# Fitting a helical minibinder to a Roadblock/LAMTOR2 domain

A site that mixes hydrophobic side chains with charged and polar groups poses a double problem: a binder must cover the oily surface without stripping water from polar groups that it cannot pair. The Roadblock/LAMTOR2 domain-containing protein from Capnocytophaga presents such a site.

The target sequence is: MILDELKKYADQMGSQLSGILSVSFIGTENGQILYNQSFSGLDYSATAKFEAEIVKNALQEIKYIDNINEDSLREITISNEEQIHLIYVSKDFDYLIHLITDATKVNYGVLSVIHKQCYSAMTQVVTFNTLQTELYTKVTSEAPKKESHFRKLFFS

The starting binder, 84 residues in two helices, is: SVKLAIKLLKENLAGTKALFPKKSKEFKAFAKAIIKEGKDTGASKAEIAEGEKQLEAMFKMLKELYGAQIKQVEELIANQEAKL

In silico complex, binder last:
Amino acid sequence: MILDELKKYADQMGSQLSGILSVSFIGTENGQILYNQSFSGLDYSATAKFEAEIVKNALQEIKYIDNINEDSLREITISNEEQIHLIYVSKDFDYLIHLITDATKVNYGVLSVIHKQCYSAMTQVVTFNTLQTELYTKVTSEAPKKESHFRKLFFS
Amino acid sequence: SVKLAIKLLKENLAGTKALFPKKSKEFKAFAKAIIKEGKDTGASKAEIAEGEKQLEAMFKMLKELYGAQIKQVEELIANQEAKL
């Protein structure tokens, strides 16, 4: 099953990186959370739509420019003293992976190498076009009127 | 051609630079609405402060993502210009 392969990617990242804090798969079209696994309680899912829009804008026209290798735009690393974030856009541009790690335990080089190994293994098995469509309804159908949206985002 | 690639990359860069102020404003409006809803539904001061802290961290990450993408496109432009 496709969800099992996403979980397998996240579990492999967790087993190979002692500092992994969060793994998220985000659909590029709507910012839909396809899969999320937190190792620390940290959850950046609220930014998913904004991440998708920002990443998509950078790649939208550049991928059609002859003689430009857009692969350098496919992987973006953001670092501060506490965290390293890696945001990686899938080969077919249909999802992105957002990794968050403890900067005191993991460096960019190790993160990038391990990500690429786990991503390569996963992509031998998984295509996401149909899965993204099916998972979108699950995320958007959560109507939080009984539970506050604030509490769901930060304390659920 | 190299010149055409530079023109298209510069157009993309300009569009990206124009887009982020709009998206920044949208995120801040989203954050404000979420905090207001939390207060209106009885969240404690400590819970509100934690939510504000998390929203601020998220915005900082989005700003840095945007900045990193601009820098990468600028590097692509410079690499093409070096071929002229």

All structures and binding outcomes here are computed predictions, with no experimental measurement behind them. Each mutant is built from and compared with the reference, the best design so far. Substitutions are always in the binder, and when several arrive together their individual effects can only be inferred.

## Mutant 1

The form carrying Ser1 to Thr, Leu62 to Ile and Leu65 to Trp is predicted to grip the target far less tightly. In the reference, these helix 2 leucines cover target residues including Phe50, Ile54, Ile76 and Ile87. The mutant has no reliable placement, perhaps because a bulky indole and a β-branched side chain fit that surface poorly.

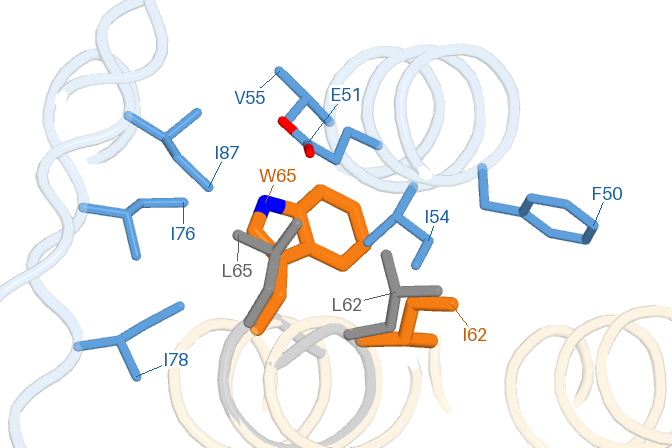
Leu65 to Trp and Leu62 to Ile are overlaid on the reference pose, with old side chains gray, new ones orange and target residues, including Phe50, Ile54 and Ile76, blue. Only one of the repeated predictions is pictured each time, with dashes for its possible hydrogen bonds; some don't hold up in repeat predictions, and the text doesn't count them.

## Mutant 2

Swap in Glu37 to Leu, Glu47 to Arg and Leu76 to Gln, and predicted binding ends up much weaker. Binder Glu37 normally hydrogen-bonds to the backbone of target His149 and Phe150, while binder Glu47 pairs with target Arg151. Removing the bonding group and reversing the charge may explain why no convincing complex emerges.

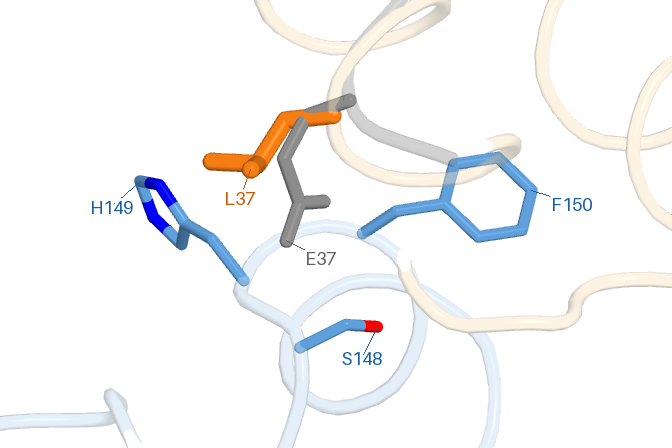
Glu37 to Leu is overlaid on the reference pose beside target Ser148, His149 and Phe150.

## Mutant 3

In silico, Glu26 to Ala, Glu50 to Ser and Ala68 to Glu should sharply lower affinity. A possible repulsion from target Glu53 disappears, but the binder repositions, with its new Glu68 against target Leu3. The contacts do not explain so large a loss.

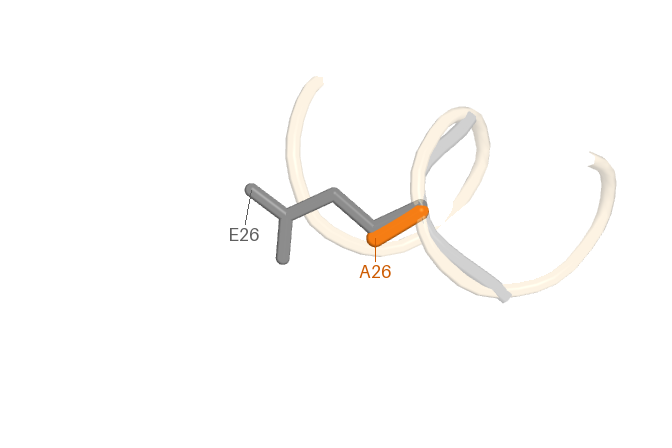
Glu26 to Ala is shown with the reference binder laid onto the new pose.

## Mutant 4

Once Leu8 to Val, Phe20 to Lys and Leu55 to Gln are made, the binder is expected to grip far more loosely. The original leucines rest on target Ile65 and Phe154, respectively. Shortening one and making the other polar may weaken both patches, though the mutant's position is too uncertain to tell.

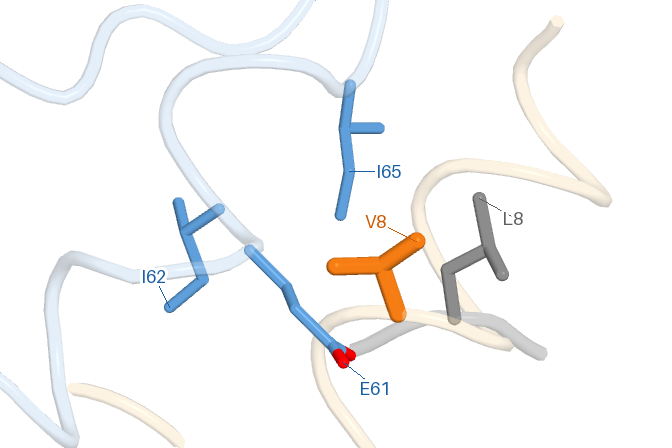
Leu8 to Val is overlaid on the reference pose near target Glu61, Ile62 and Ile65.

## Mutant 5

The form with Lys23 to Arg, Met58 to Phe and Ala68 to Thr is predicted to hold the target much less tightly. The binder's flexible Met58 lies against target Tyr44, Ala46 and Thr47, where a rigid ring may not fit. No dependable pose is available to check this.

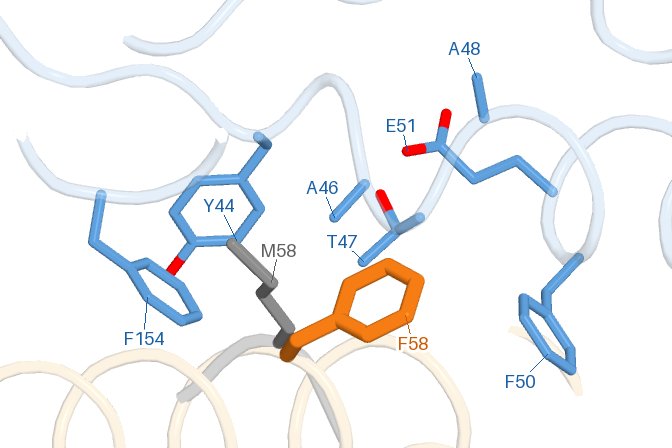
Met58 to Phe is overlaid on the reference pose near target Tyr44, Ala46 and Thr47.

## Mutant 6

Introduce Leu9 to Phe, Glu26 to Tyr and Leu76 to Met, and the computed result is a far weaker binder. Binder Leu9 normally meets target Ile62 and Ile65. Crowding there is one possible cause, but the mutant settles into no clear arrangement.

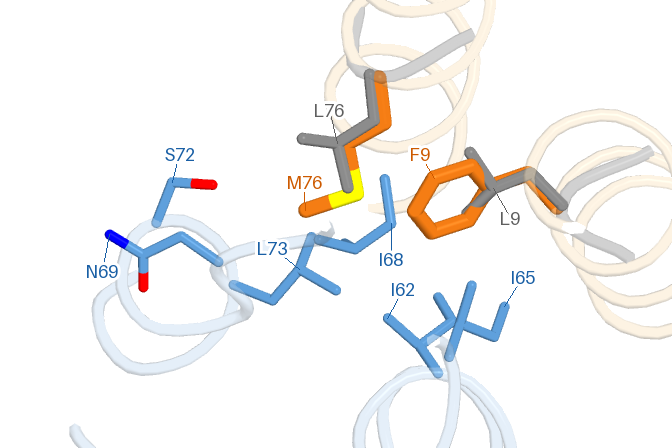
Leu9 to Phe and Leu76 to Met are overlaid on the reference pose near target Ile62, Ile65, Ile68 and Leu73.

## Mutant 7

In silico, Lys22 to Arg, Lys23 to Asn and Gln69 to Leu should raise affinity. On helix 2, Leu69 keeps glutamine's contacts with target Ile54, Ala58 and Ile76 and adds target Val55 and Leu59, suggesting that hydrocarbon suits this nonpolar patch better than an amide.

On helix 1, Asn23 trades a salt bridge with target Glu53 for a hydrogen bond and lies against target Phe50 and Ile54. Binder Arg22 makes no lasting contact. All three substitutions carry forward into the new reference.

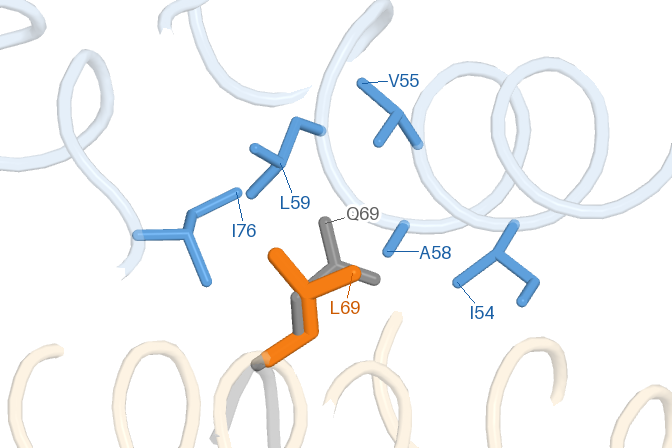
Gln69 to Leu is shown among target Ile54, Val55, Ala58, Leu59 and Ile76.

## Mutant 8

Once Asn12 to Asp, Ile48 to Val and Glu50 to Asp are made, the predicted grip is about as tight as before. Binder position 12 loses a hydrogen bond to the backbone of target Ala58, and the two shortened side chains only graze target Phe150 and Phe155. These contacts appear to tolerate trimming. The reference stays unchanged.

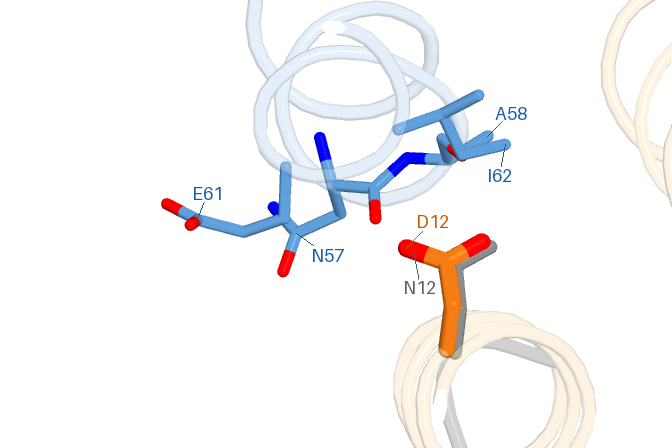
Asn12 to Asp is shown beside target Asn57, Ala58, Glu61 and Ile62.

## Mutant 9

The form bearing Glu37 to Gly, Leu65 to Phe and Leu69 to Thr is modelled as gripping far less tightly. In an altered pose, binder Gly37 loses the backbone hydrogen bonds, Thr69 leaves the nonpolar patch, and Phe65 retains only target Ile54 and Ile78. Any of these losses could contribute.

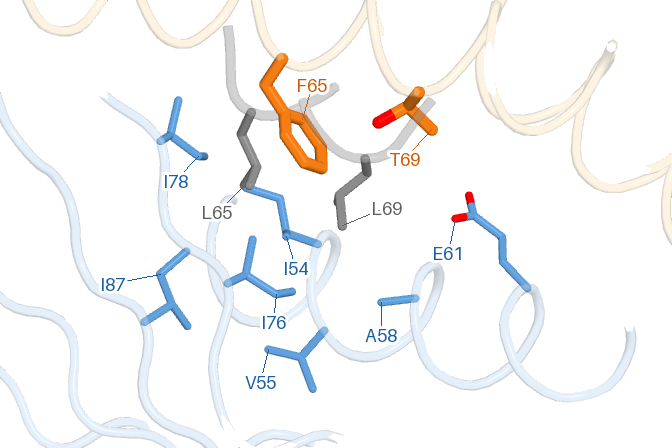
Leu65 to Phe and Leu69 to Thr are shown with target residues including Ile54, Glu61 and Ile78.

## Mutant 10

Swap in Phe27 to Leu, Ile34 to Val and Glu50 to Asp, and predicted binding becomes much weaker, with no trustworthy pose. Since mutant 8 tolerates Asp50, suspicion falls on the helix 1 changes. Binder Phe27 normally covers target Phe50, and binder Ile34 nestles among target His149, Phe150, Leu153 and Phe154.

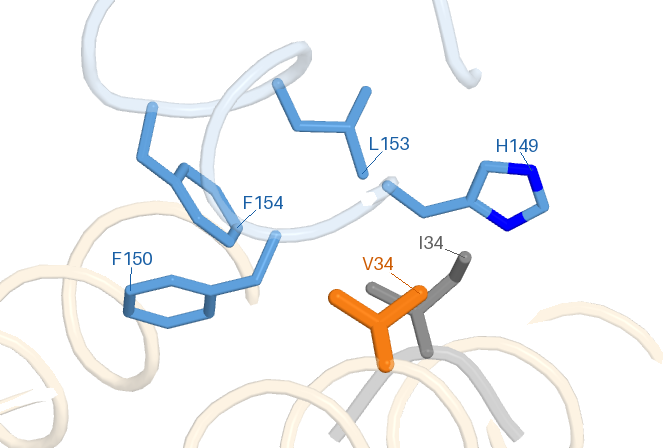
Ile34 to Val is shown with target His149, Phe150, Leu153 and Phe154.

## Mutant 11

In silico, Glu26 to Ile, Glu37 to Phe and Leu65 to Glu should greatly lower affinity. No reliable complex results. In the reference pose, binder Glu65 would bury a charge among target isoleucines and beside target Glu51, a likely penalty, while binder Phe37 could not reproduce glutamate's side-chain hydrogen bonds.

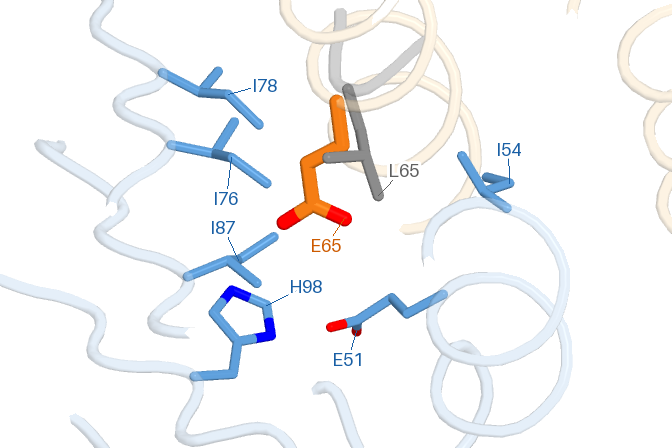
Leu65 to Glu is overlaid on the reference pose near target Glu51, Ile54, Ile76 and Ile87.

## Mutant 12

Once Val2 to Met, Met61 to Glu and Glu64 to Ile are made, the expected grip is far looser and the placement uncertain. Binder Met61 normally spans a surface that includes target Thr47, Glu51, Ile78 and His85. A carboxylate there would probably be costly to dehydrate and repelled by target Glu51.

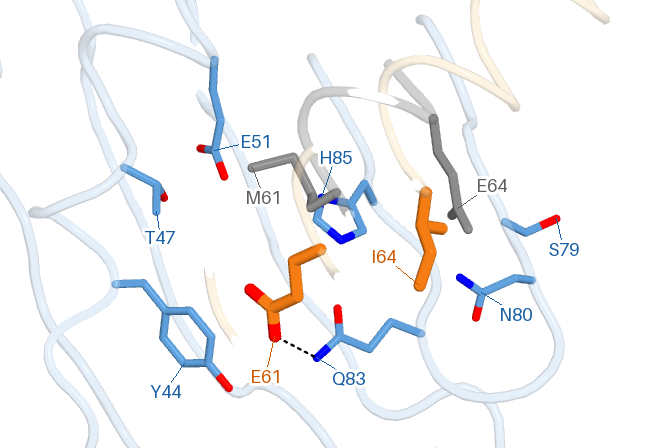
Met61 to Glu and Glu64 to Ile are shown near target Tyr44, Thr47, Glu51 and His85.

## Mutant 13

The form with Leu55 to Ala, Met61 to Gln and Leu62 to Met is predicted to grip much less tightly. The pose changes: binder Ala55 still touches target Phe154, but binder positions 61 and 62 disengage. This suggests that the middle of helix 2 needs well-fitted nonpolar side chains.

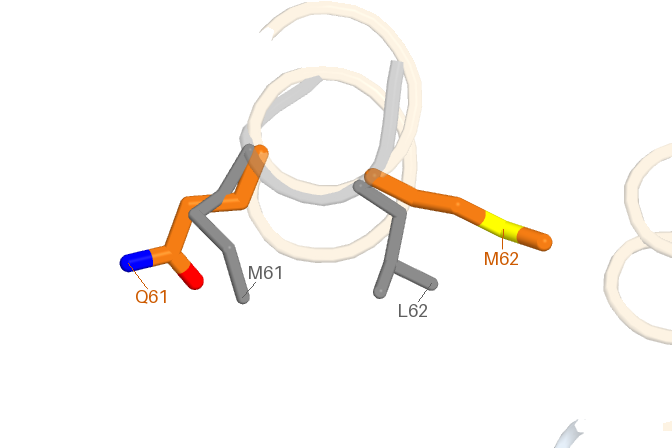
Met61 to Gln and Leu62 to Met are shown with the reference binder laid onto the new pose.

## Mutant 14

Introduce Leu19 to Phe, Phe27 to Tyr and Tyr66 to Arg, and the modelled result is a weaker binder. In a different pose, binder Phe19 meets target Phe50, while binder Tyr27 and Arg66 lack steady contacts. The new aromatic pairing apparently does not compensate for the lost arrangement.

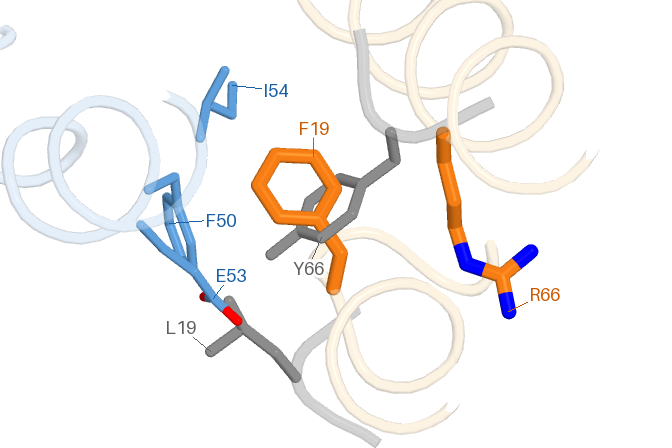
Leu19 to Phe and Tyr66 to Arg appear near target Phe50, Glu53 and Ile54, with the reference binder laid onto the new pose.

## Mutant 15

In silico, Ser24 to Thr, Gln54 to Arg and Leu76 to Lys should increase affinity. Binder Lys76 gives up target Ile68 but stays against target Leu73 and hydrogen-bonds to target Ser72. Its hydrocarbon stem and charged tip plausibly suit this mixed surface.

Binder Arg54 keeps the contact with target Phe154, and binder Thr24 has no steady partner. Elsewhere, binder Phe20 reaches target Ile54, while some packing, including that on target Tyr44, is lost. No single change can be credited, and all three pass into the new reference.

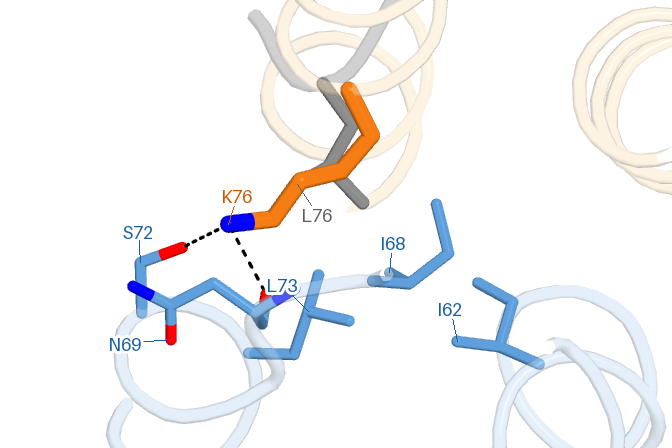
Leu76 to Lys is shown near target Ile68, Ser72 and Leu73.

## Mutant 16

Once Leu8 to Met, Phe27 to His and Lys83 to Gln are made, the binder is predicted to grip far more loosely. A smaller, more polar ring at binder position 27 may cover target Phe50 poorly, although no well-defined complex supports a firm explanation.

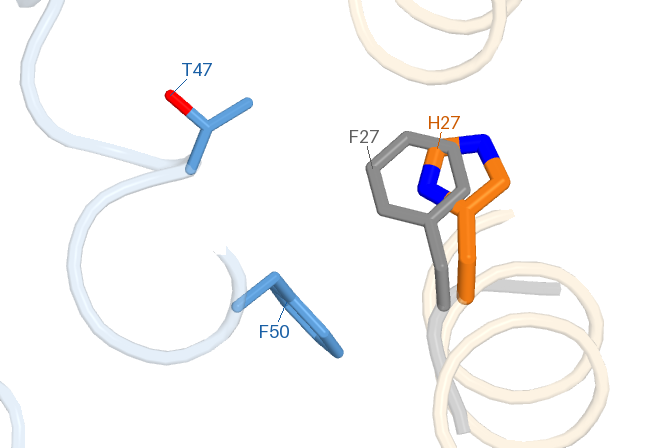
Phe27 to His is overlaid on the reference pose beside target Thr47 and Phe50.

## Mutant 17

The form carrying Asn23 to Lys, Ala31 to Ser and Leu62 to Met is computed to grip far less tightly. Binder Lys23 regains its salt bridge with target Glu53, but binder positions 23 and 62 both lose target Ile54. Binder Thr16 also loses its hydrogen bonds to the target backbone. Close packing seems to be worth more here than the ion pair.

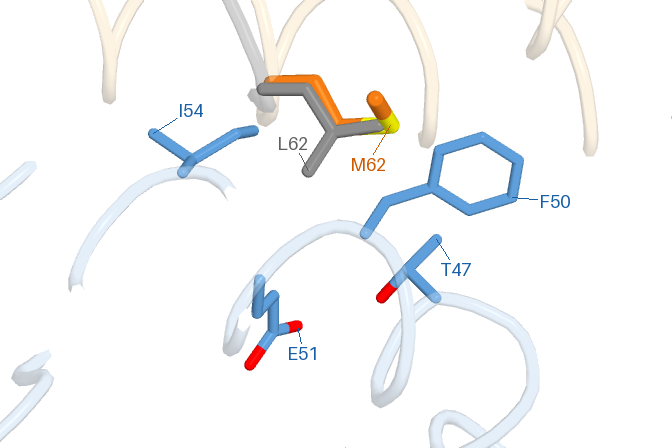
Leu62 to Met is shown with target Thr47, Phe50, Glu51 and Ile54.

## What the target wants

The best design is mutant 15, predicted to bind far better than the start. It combines Lys22 to Arg, Lys23 to Asn, Ser24 to Thr, Gln54 to Arg, Gln69 to Leu and Leu76 to Lys.

Its sequence is: SVKLAIKLLKENLAGTKALFPRNTKEFKAFAKAIIKEGKDTGASKAEIAEGEKRLEAMFKMLKELYGALIKQVEEKIANQEAKL

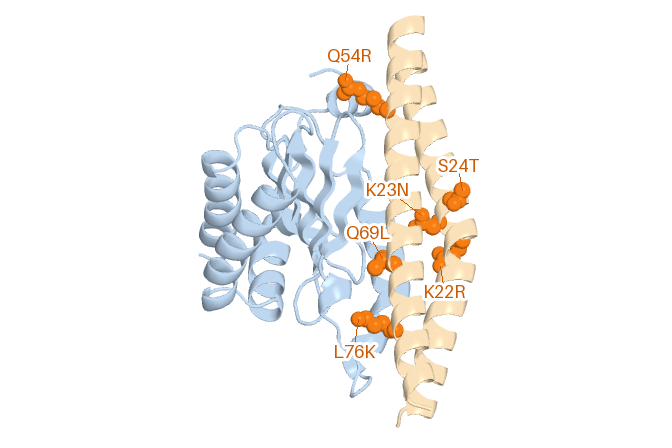
The final complex shows the target in pale blue and the binder in pale orange, with side chains that differ from the start as orange spheres.

The predictions favor a nonpolar, nonaromatic stripe on binder helix 2, with Met58, Met61, Leu62, Leu65 and Leu69 covering the target surface around Thr47, Ile54 and Ile76. They also favor binder Phe27 against target Phe50, binder Ile34 against target Phe150 and Phe154, and binder Leu8 and Leu9 against target Ile65.

Polar side chains fare well where they have partners: binder Asn23 with target Glu53, binder Glu37 with the target backbone, binder Glu47 with target Arg151, and binder Lys76 with target Ser72. Although no substitution is tested alone, the predictions argue against putting charges or aromatic rings into the helix 2 stripe, replacing binder Phe27, or removing the hydrogen-bonding group of binder Glu37.